Client: The target is a rhodanese-related sulfurtransferase from Deinococcus: MTDPASSPAAWPFGPDVTIVDIRAQELRFREPLEKLLANPVVPMSLERIEKKNHGLSGRVVVVCEVGLRSNVAAMYLRADGLDAEHLPGGARALRRDSLT

The starting antibody Fv, numbered sequentially along each chain, is: VH: QVQLQESGPGLVKPSETLSLTCTVSGGSISSKLWSWVRQPPGKGLEWIGYILRGNLTFYNPSLKSRLTISVDMSKSQFSLTLSSATAADTAVYYCARLSHRGDSLIFDYWGQGTLVTVSS VL: DIVMTQSPLSLPVTPGEPASISCRSSQSLLEDDDRIGLAWYLQKPGQSPQLLIYLNSKRASGVPDRFSGSGSGTDFTLKISRVEAEDVGVYYCMQNLQFPLTFGQGTRLEIK

The predicted pose of the binder on its target:
């Protein structure tokens, strides 16, 4: 999964985890999670997750900016049978912790 | 169309368990997030927690150690218990449905609220 | 926790006149450049609360144009351009930037 030559960022999650980014597109481009994480990152929306229009499978961690909306999204995905969690504190906390 | 109605005792003695039920009518209880919210006298509303289906819960950390939310799908009801009640638990209790609009979390249906007083 | 403070707590108004309700948060409600985690609810007498405004400024379906939300940072305002008798009730602001979700104490709008 991780390629050290192509991804200098630390590997903060297990190698089989997909990051589900439910932030708005502008924020995803301006502050991409790929700069902080080696895991695959998939864009998605809370609405698509609620409506079961997501196509996700396997183990995922859902991320929003502050951790509130992703908590709800992860609950929907768990109800759909996925191994889903959310990142508490969201991308904001992840960026803060990356400075330490 | 969706209607929510709280029921339960209006008076609870200190150290006993506060227990409330919300009956959901006019819609399906499955696949929705069902919440409890309370308002102590003279203060703002306090979100308590929510449940999705029969077993997926998320609780306000301030209450988590005493709190249980559960669903009875066959009766279209969800319930709140709060153990070891104190005077600080005196409040109007609302049940509400948590949803989202523009990916922002909001409560789109509420019960009318029921006052629970914790007093000797 | 983010503390939400409303003022005034009681607001008597003459029909046809404007009304303004203030809500202040203990920290910024800006999630990103455009998203503000603030909503307004109205509980009319004998009724359940209903959503008026979400994302600070977006009216919920069926809410009349006379209701508007504005503000930024920590200061927010719900305005009613011309109060009608049906607008009486208790108005609540809510932040949904972070858990726990928190609300103001309510503002009771009454006809003089």
């Amino acid at each position: 999964m991780t390629d050290p030559a192509s991804s200098p960022a630390a590997w903060p999650f297990g190698p089989d985890v997909t990051i589900v980014d439910i932030r708005a597109q502008e924020l995803r481009f301006r502050e991409p999670l790929e700069k902080l994480l080696a895991n695959p990152v998939v864009p998605m929306s809370l609405e698509r997750i609620e409506k079961k229009n997501h196509g996700l499978s396997g183990r995922v961690v859902v991320v929003c900016e502050v951790g509130l909306r992703s908590n709800v999204a992860a609950m929907y995905l768990r109800a759909d049978g996925l191994d889903a969690e959310h990142l508490p504190g969201g991308a904001r906390a992840l960026r803060r912790d990356s400075l330490t | 169309q969706v209607q929510l109605q709280e029921s339960g005792p209006g008076l609870v003695k200190p150290s006993e368990t506060l227990s409330l039920t919300c009956t959901v009518s006019g819609g399906s209880i499955s696949s929705k997030l069902w919440s409890w919210v309370r308002q102590p006298p003279g203060k703002g509303l306090e979100w308590i927690g929510y449940i999705l289906r029969g077993n997926l819960t998320f609780y306000n950390p301030s209450l988590k150690s005493r709190l249980t939310i559960s669903v009875d799908m066959s009766k279209s009801q969800f319930s709140l218990t709060l153990s070891s009640a104190t005077a600080a638990d005196t409040a109007v209790y609302y049940c509400a449905r948590l949803s989202h609009r523009g990916d922002s979390l909001i409560f789109d249906y509420w019960g009318q609220g029921t006052l629970v007083t914790v007093s000797s | 926790d983010i503390v939400m403070t409303q003022s005034p707590l009681s607001l008597p108004v003459t029909p046809g006149e404007p009304a303004s309700i203030s809500c202040r948060s203990s920290q910024s409600l800006l999630e990103d450049d455009d998203r503000i985690g603030l909503a307004w609810y109205l509980q009319k007498p004998g009724q359940s609360p209903q959503l008026l405004i979400y994302l600070n400024s977006k009216r919920a379906s069926g809410v009349p144009d006379r209701f508007s939300g504005s503000g930024s940072g920590t200061d927010f305002t719900l305005k009613i351009s011309r109060v009608e008798a049906e607008d009486v009730g208790v108005y609540y602001c809510m932040q949904n930037l972070q858990f726990p979700l928190t609300f103001g104490q309510g503002t009771r709008l009454e006809i003089k």

Consultant: Every structure and binding verdict here comes from computation, not experiment.

Client: What happens with H:His100Trp and L:Arg35Trp together, on the heavy and light chains respectively?

Consultant: The variant is predicted to bind worse. In CDR-H3, H:His100 hydrogen-bonds to the target's Glu50 and rests against Leu46 and Glu47; tryptophan keeps Leu46 but trades the acidic residues for Arg69 and Val72. In CDR-L1, L:Trp35 only grazes Arg69. Losing the Glu50 bond may matter, but either replacement could be responsible. The starting design remains the template, the best so far, on which each step builds.

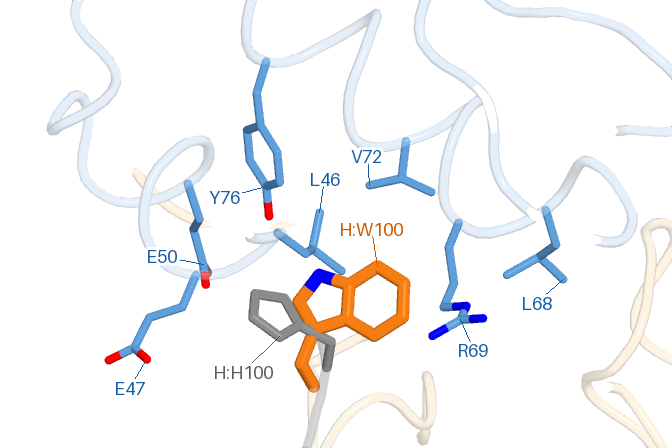
H:His100Trp near Leu46, Glu47, Glu50 and Arg69, with the old side chain gray, the new one orange and target residues blue. Dashes in these pictures mark polar contacts in a single prediction; only those that persist from model to model count as bonds in the text.

Client: And L:Phe99Arg, in CDR-L3?

Consultant: That brings a large predicted loss. The phenylalanine lies against the target's Leu68 and Asn71, whereas the arginine variant cannot be placed reliably. A charge is probably unwelcome beside the hydrophobic Leu68.

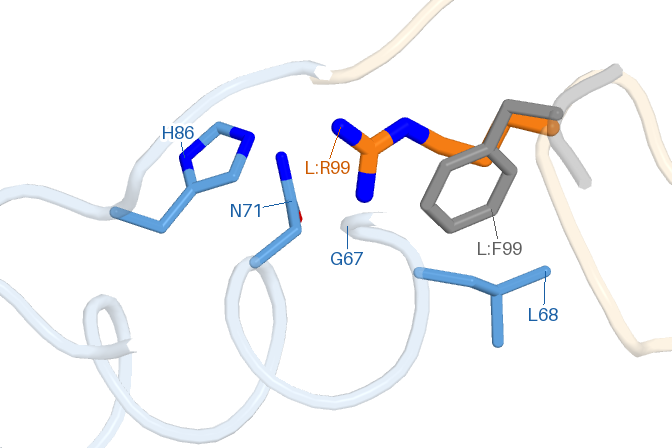
L:Phe99Arg laid onto the template's pose, near Leu68 and Asn71.

Client: What about L:Arg35Ser alone?

Consultant: It is expected to be a weaker binder. L:Arg35 sits near the target's Arg69, and serine removes that apparent repulsion but makes no lasting contact. The contacts don't explain the loss; perhaps the arginine supports its own acidic loop.

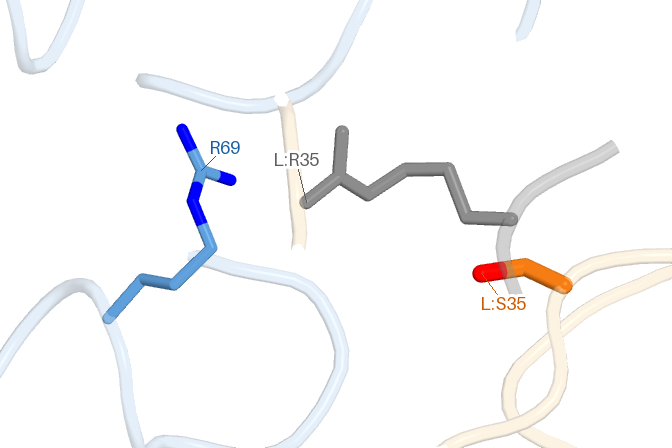
L:Arg35Ser beside Arg69.

Client: How does L:Asn96Gln do?

Consultant: Predicted binding is essentially unchanged. Both amides only brush Leu68 from CDR-L3. H:Asp103 gains a backbone hydrogen bond to Arg69, without evident benefit.

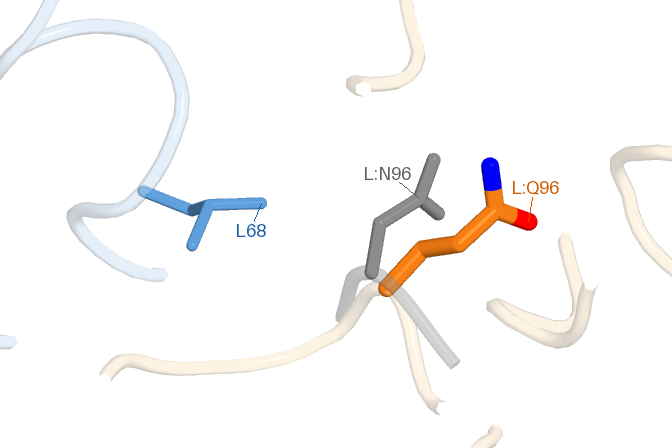
L:Asn96Gln beside Leu68.

Client: Suppose we combine H:Arg53Leu and L:Phe99Val.

Consultant: The predicted effect is neutral. In CDR-H2, leucine keeps the contact with Ala79 and removes a positive charge near the target's Lys52. Valine holds Leu68 but no longer reaches Asn71. Both may be tolerated, or their effects may cancel.

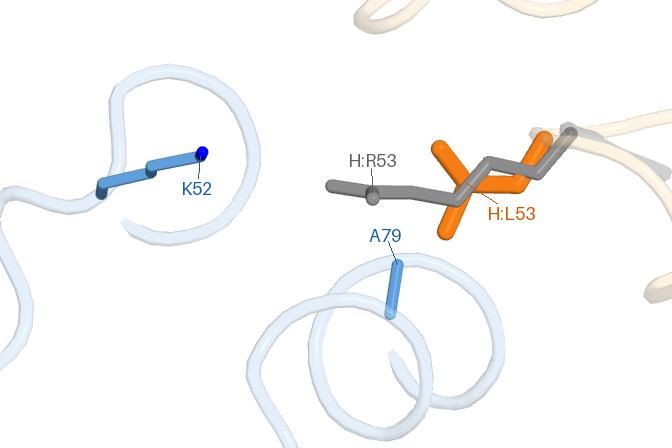
H:Arg53Leu near Lys52 and Ala79.

Client: What does L:Leu30Ala do?

Consultant: It is predicted to bind about as well as the template. This CDR-L1 leucine hardly meets Arg92, and the alanine hydrogen-bonds to it through the backbone, so the larger side chain seems to contribute little.

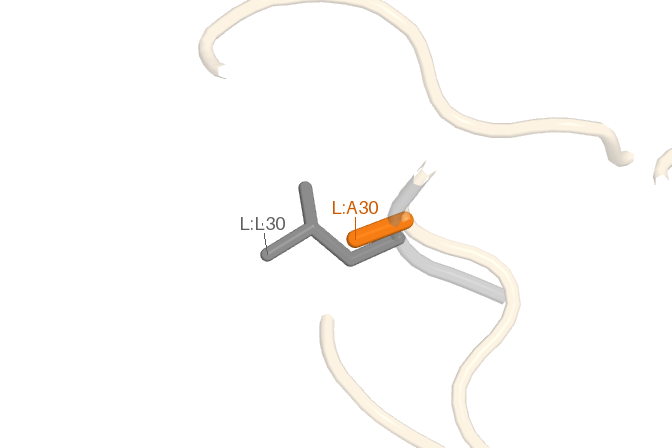
L:Leu30Ala, with no target residue close enough to be drawn.

Client: And H:Leu56Arg?

Consultant: There is no clear predicted gain or loss. Arginine preserves this CDR-H2 position's packing against Arg78 and Ala79 and adds a hydrogen bond to the Arg78 backbone. Its long aliphatic stem can plausibly stand in for leucine.

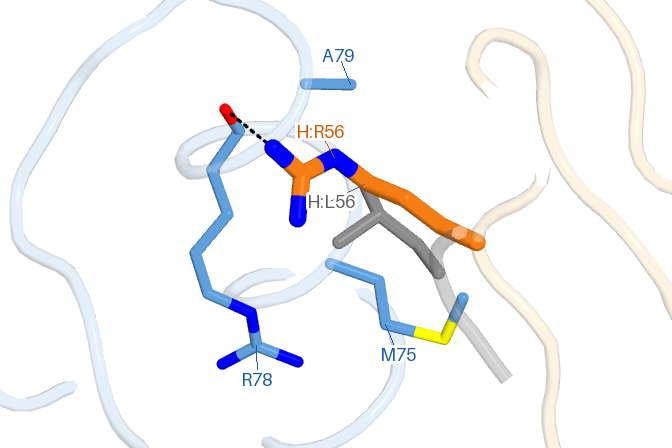
H:Leu56Arg near Met75, Arg78 and Ala79.

Client: How about H:Phe58Val with L:Leu101Phe?

Consultant: Predicted binding stays level. In CDR-H2, valine meets Met75 where phenylalanine met Asn71. In CDR-L3, the larger L:Phe101 settles against Leu68, which leucine only skimmed. The packing is redistributed with no apparent net advantage.

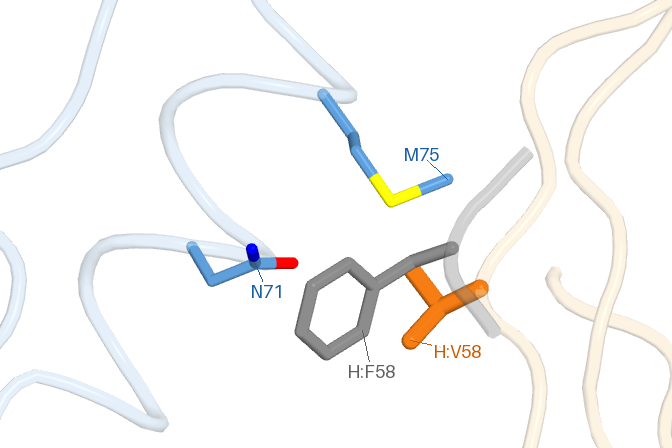
H:Phe58Val near Asn71 and Met75.

Client: What if L:Asp33Asn accompanies L:Asn96Gln?

Consultant: The pair is a comparable predicted binder, so the starting design is still the template. In CDR-L1, asparagine turns a salt bridge with Arg30 into a hydrogen bond, but also removes a negative charge near Glu26, which may compensate. L:Gln96 again makes only glancing contact with Leu68.

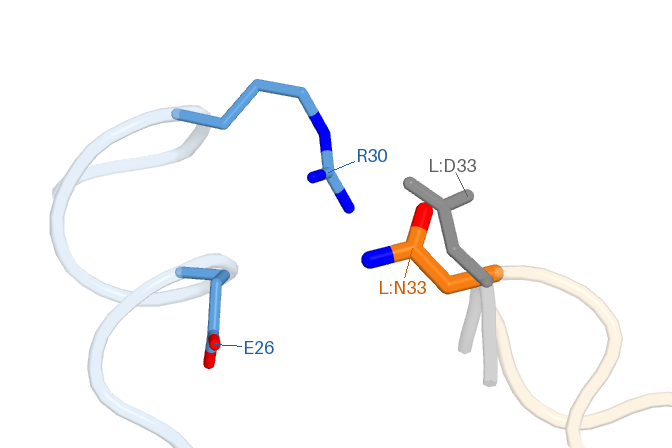
L:Asp33Asn near Glu26 and Arg30.

Client: What comes of H:Ser31Asn?

Consultant: This is a better predicted binder and becomes the template. The CDR-H1 serine just brushes Tyr76, and asparagine brushes both Tyr76 and Lys52. Such faint contacts don't account for the gain.

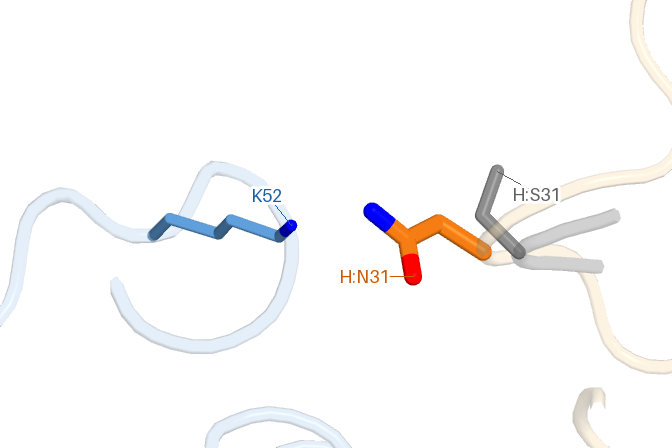
H:Ser31Asn beside Lys52.

Client: And H:Asp103His, in CDR-H3?

Consultant: It is predicted to bind far worse. The aspartate forms a salt bridge with Arg69; histidine still lies against that arginine but loses the bridge. L:Glu31 also slips off the target's Glu65. This suggests that Arg69 needs a negative partner here, and touching it is not enough.

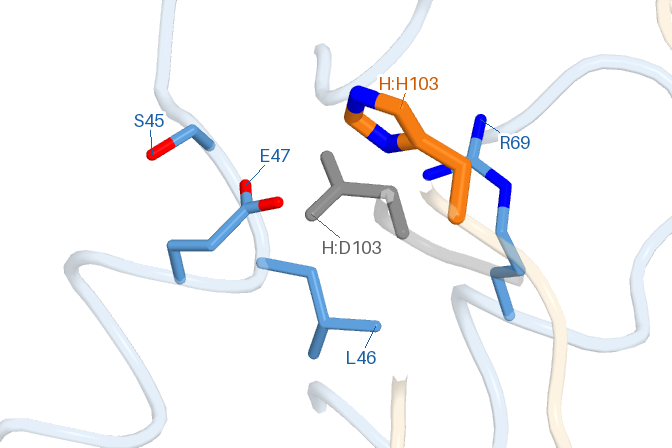
H:Asp103His near Leu46, Glu47 and Arg69.

Client: What about L:Leu30Glu plus L:Arg35Glu?

Consultant: The predicted effect is strongly negative. In the template, L:Leu30 makes a backbone hydrogen bond to Arg92 and L:Arg35 lies against Arg69; the variant has no dependable bound arrangement. Glutamates might seem suited to those arginines, but CDR-L1 already carries a run of acidic residues, and more could distort it. Neither replacement can be singled out.

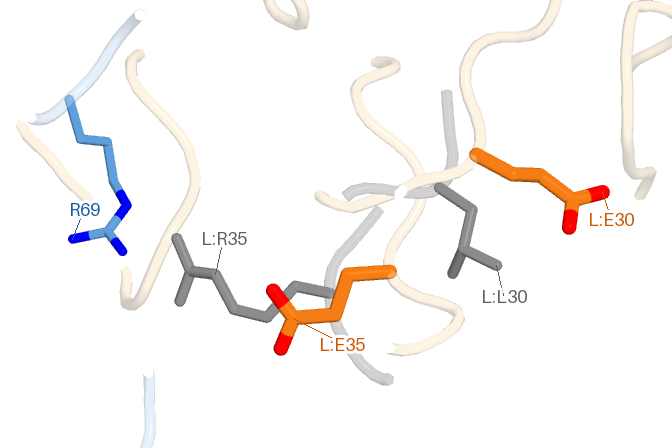
L:Leu30Glu and L:Arg35Glu, with Arg69.

Client: How do H:Phe58Thr and H:His100Arg fare together?

Consultant: They give a predicted gain, and both enter the template. Threonine hydrogen-bonds to Asn71, which phenylalanine only grazes in the preceding template. Arginine keeps the packing on Leu46 and Glu47 and turns the Glu50 hydrogen bond into a salt bridge, despite nearby Lys51, while H:Lys32 gives up its own bridge to Glu50. Both new side chains suit their partners chemically, so the credit cannot be divided.

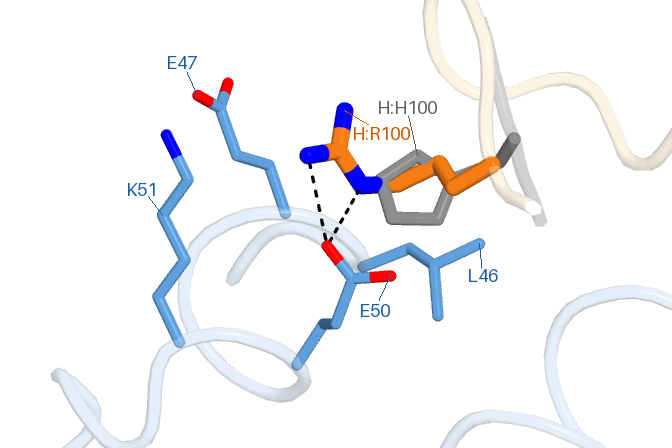
H:His100Arg near Leu46, Glu47, Glu50 and Lys51.

Client: And H:Leu52Pro with H:Leu105Ser?

Consultant: That is expected to be a much weaker binder. H:Leu52 in CDR-H2 covers Met75 and Tyr76, and H:Leu105 in CDR-H3 covers Leu68, Arg69 and Val72. With both replaced, no trustworthy complex emerges. Stripping this largely hydrophobic packing is a likely cause, and proline may also bend its loop.

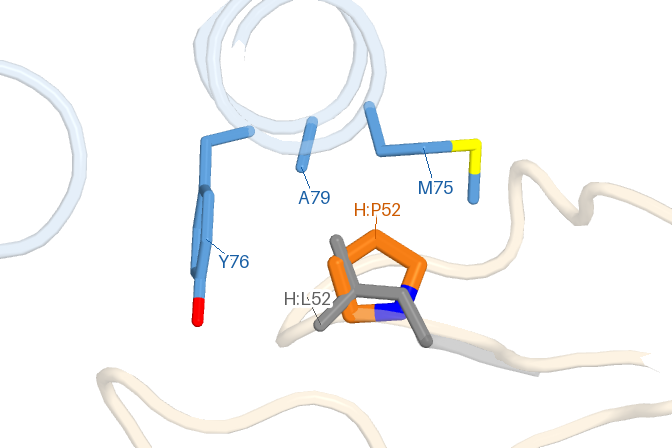
H:Leu52Pro near Met75, Tyr76 and Ala79.

Client: What is the result of H:Arg100Lys and L:Leu97Thr?

Consultant: The variant is a far poorer predicted binder. Lysine stays against Leu46 and Glu47 but loses the Glu50 salt bridge, so a positive charge alone doesn't secure that contact. In CDR-L3, threonine gives up leucine's packing on Val66, though its backbone hydrogen-bonds to that of Leu68. Either loss could contribute.

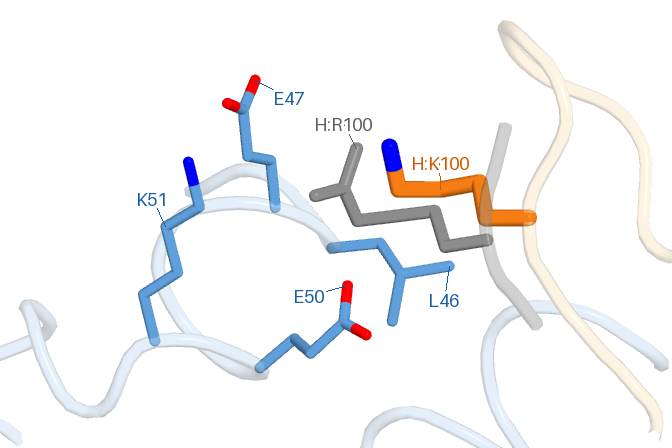
H:Arg100Lys near Leu46, Glu47, Glu50 and Lys51.

Client: What about H:Leu33Ile with L:Phe99Leu?

Consultant: The predicted effect is positive, and the template takes both. In CDR-H1, isoleucine keeps Val72 and shifts from Met75 to Tyr76. L:Leu99 retains the phenylalanine's contacts with Leu68 and Asn71. A closer hydrophobic fit is plausible, but the contacts change little and don't reveal which replacement helps.

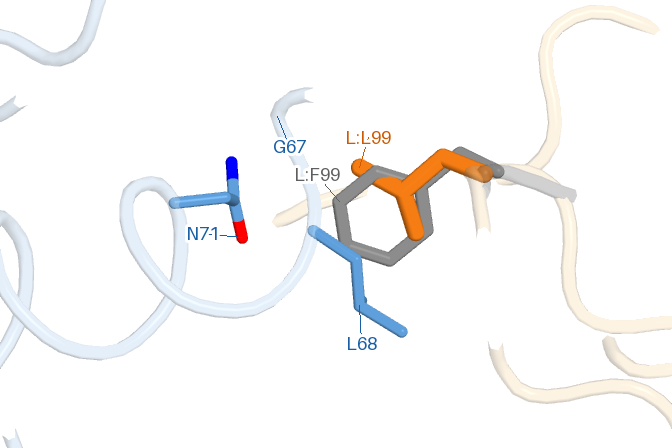
L:Phe99Leu near Gly67, Leu68 and Asn71.

Client: And L:Asp33Tyr?

Consultant: Predicted binding hardly moves, so the template stands. Tyrosine exchanges the Arg30 salt bridge for a hydrogen bond and lies against Glu26, Leu27 and Arg30. As with asparagine, the negative charge seems dispensable when a hydrogen bond remains.

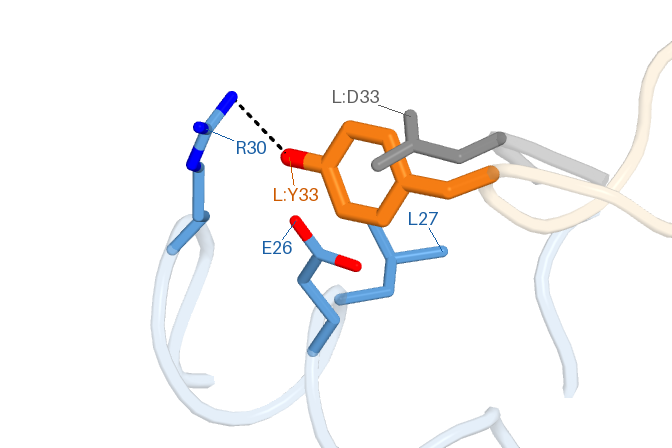
L:Asp33Tyr near Glu26, Leu27 and Arg30.

Client: Which design is best overall?

Consultant: The one carrying H:Ser31Asn, H:Leu33Ile, H:Phe58Thr, H:His100Arg and L:Phe99Leu. It is predicted to bind far better than the start, with a confidently modelled interface. Its sequence is: VH: QVQLQESGPGLVKPSETLSLTCTVSGGSISNKIWSWVRQPPGKGLEWIGYILRGNLTTYNPSLKSRLTISVDMSKSQFSLTLSSATAADTAVYYCARLSRRGDSLIFDYWGQGTLVTVSS VL: DIVMTQSPLSLPVTPGEPASISCRSSQSLLEDDDRIGLAWYLQKPGQSPQLLIYLNSKRASGVPDRFSGSGSGTDFTLKISRVEAEDVGVYYCMQNLQLPLTFGQGTRLEIK

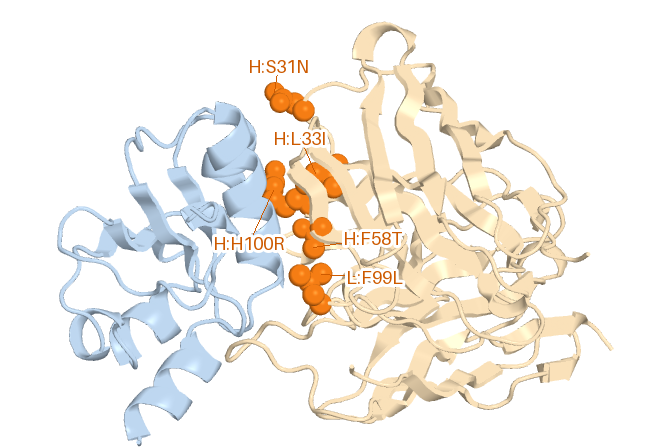
The whole final complex, with the target pale blue, the binder pale orange and side chains that differ from the start as orange spheres.

Client: So what does this target want from a binder?

Consultant: The predictions favor hydrophobic side chains over the target's Leu68, Val72, Met75 and Tyr76, supplied by H:Ile33, H:Leu52, H:Leu105 and L:Leu99, with L:Leu97 on Val66. Around these, they favor matched polar partners: H:Asp103 and L:Glu31 for Arg69, H:Arg100 for Glu50, and H:Tyr50 and H:Thr58 for Asn71. H:Asn31 and L:Arg35 are preferred to serine for unclear reasons, while L:Asp33 and H:Leu56 tolerate the alternatives tried.

They argue against a positive charge at L:99 and against giving up the acid at H:103. More tentatively, since the evidence comes from paired replacements, they also disfavor extra acids in CDR-L1, losing the Glu50 contact from H:100, and stripping the leucines that cover the hydrophobic patch.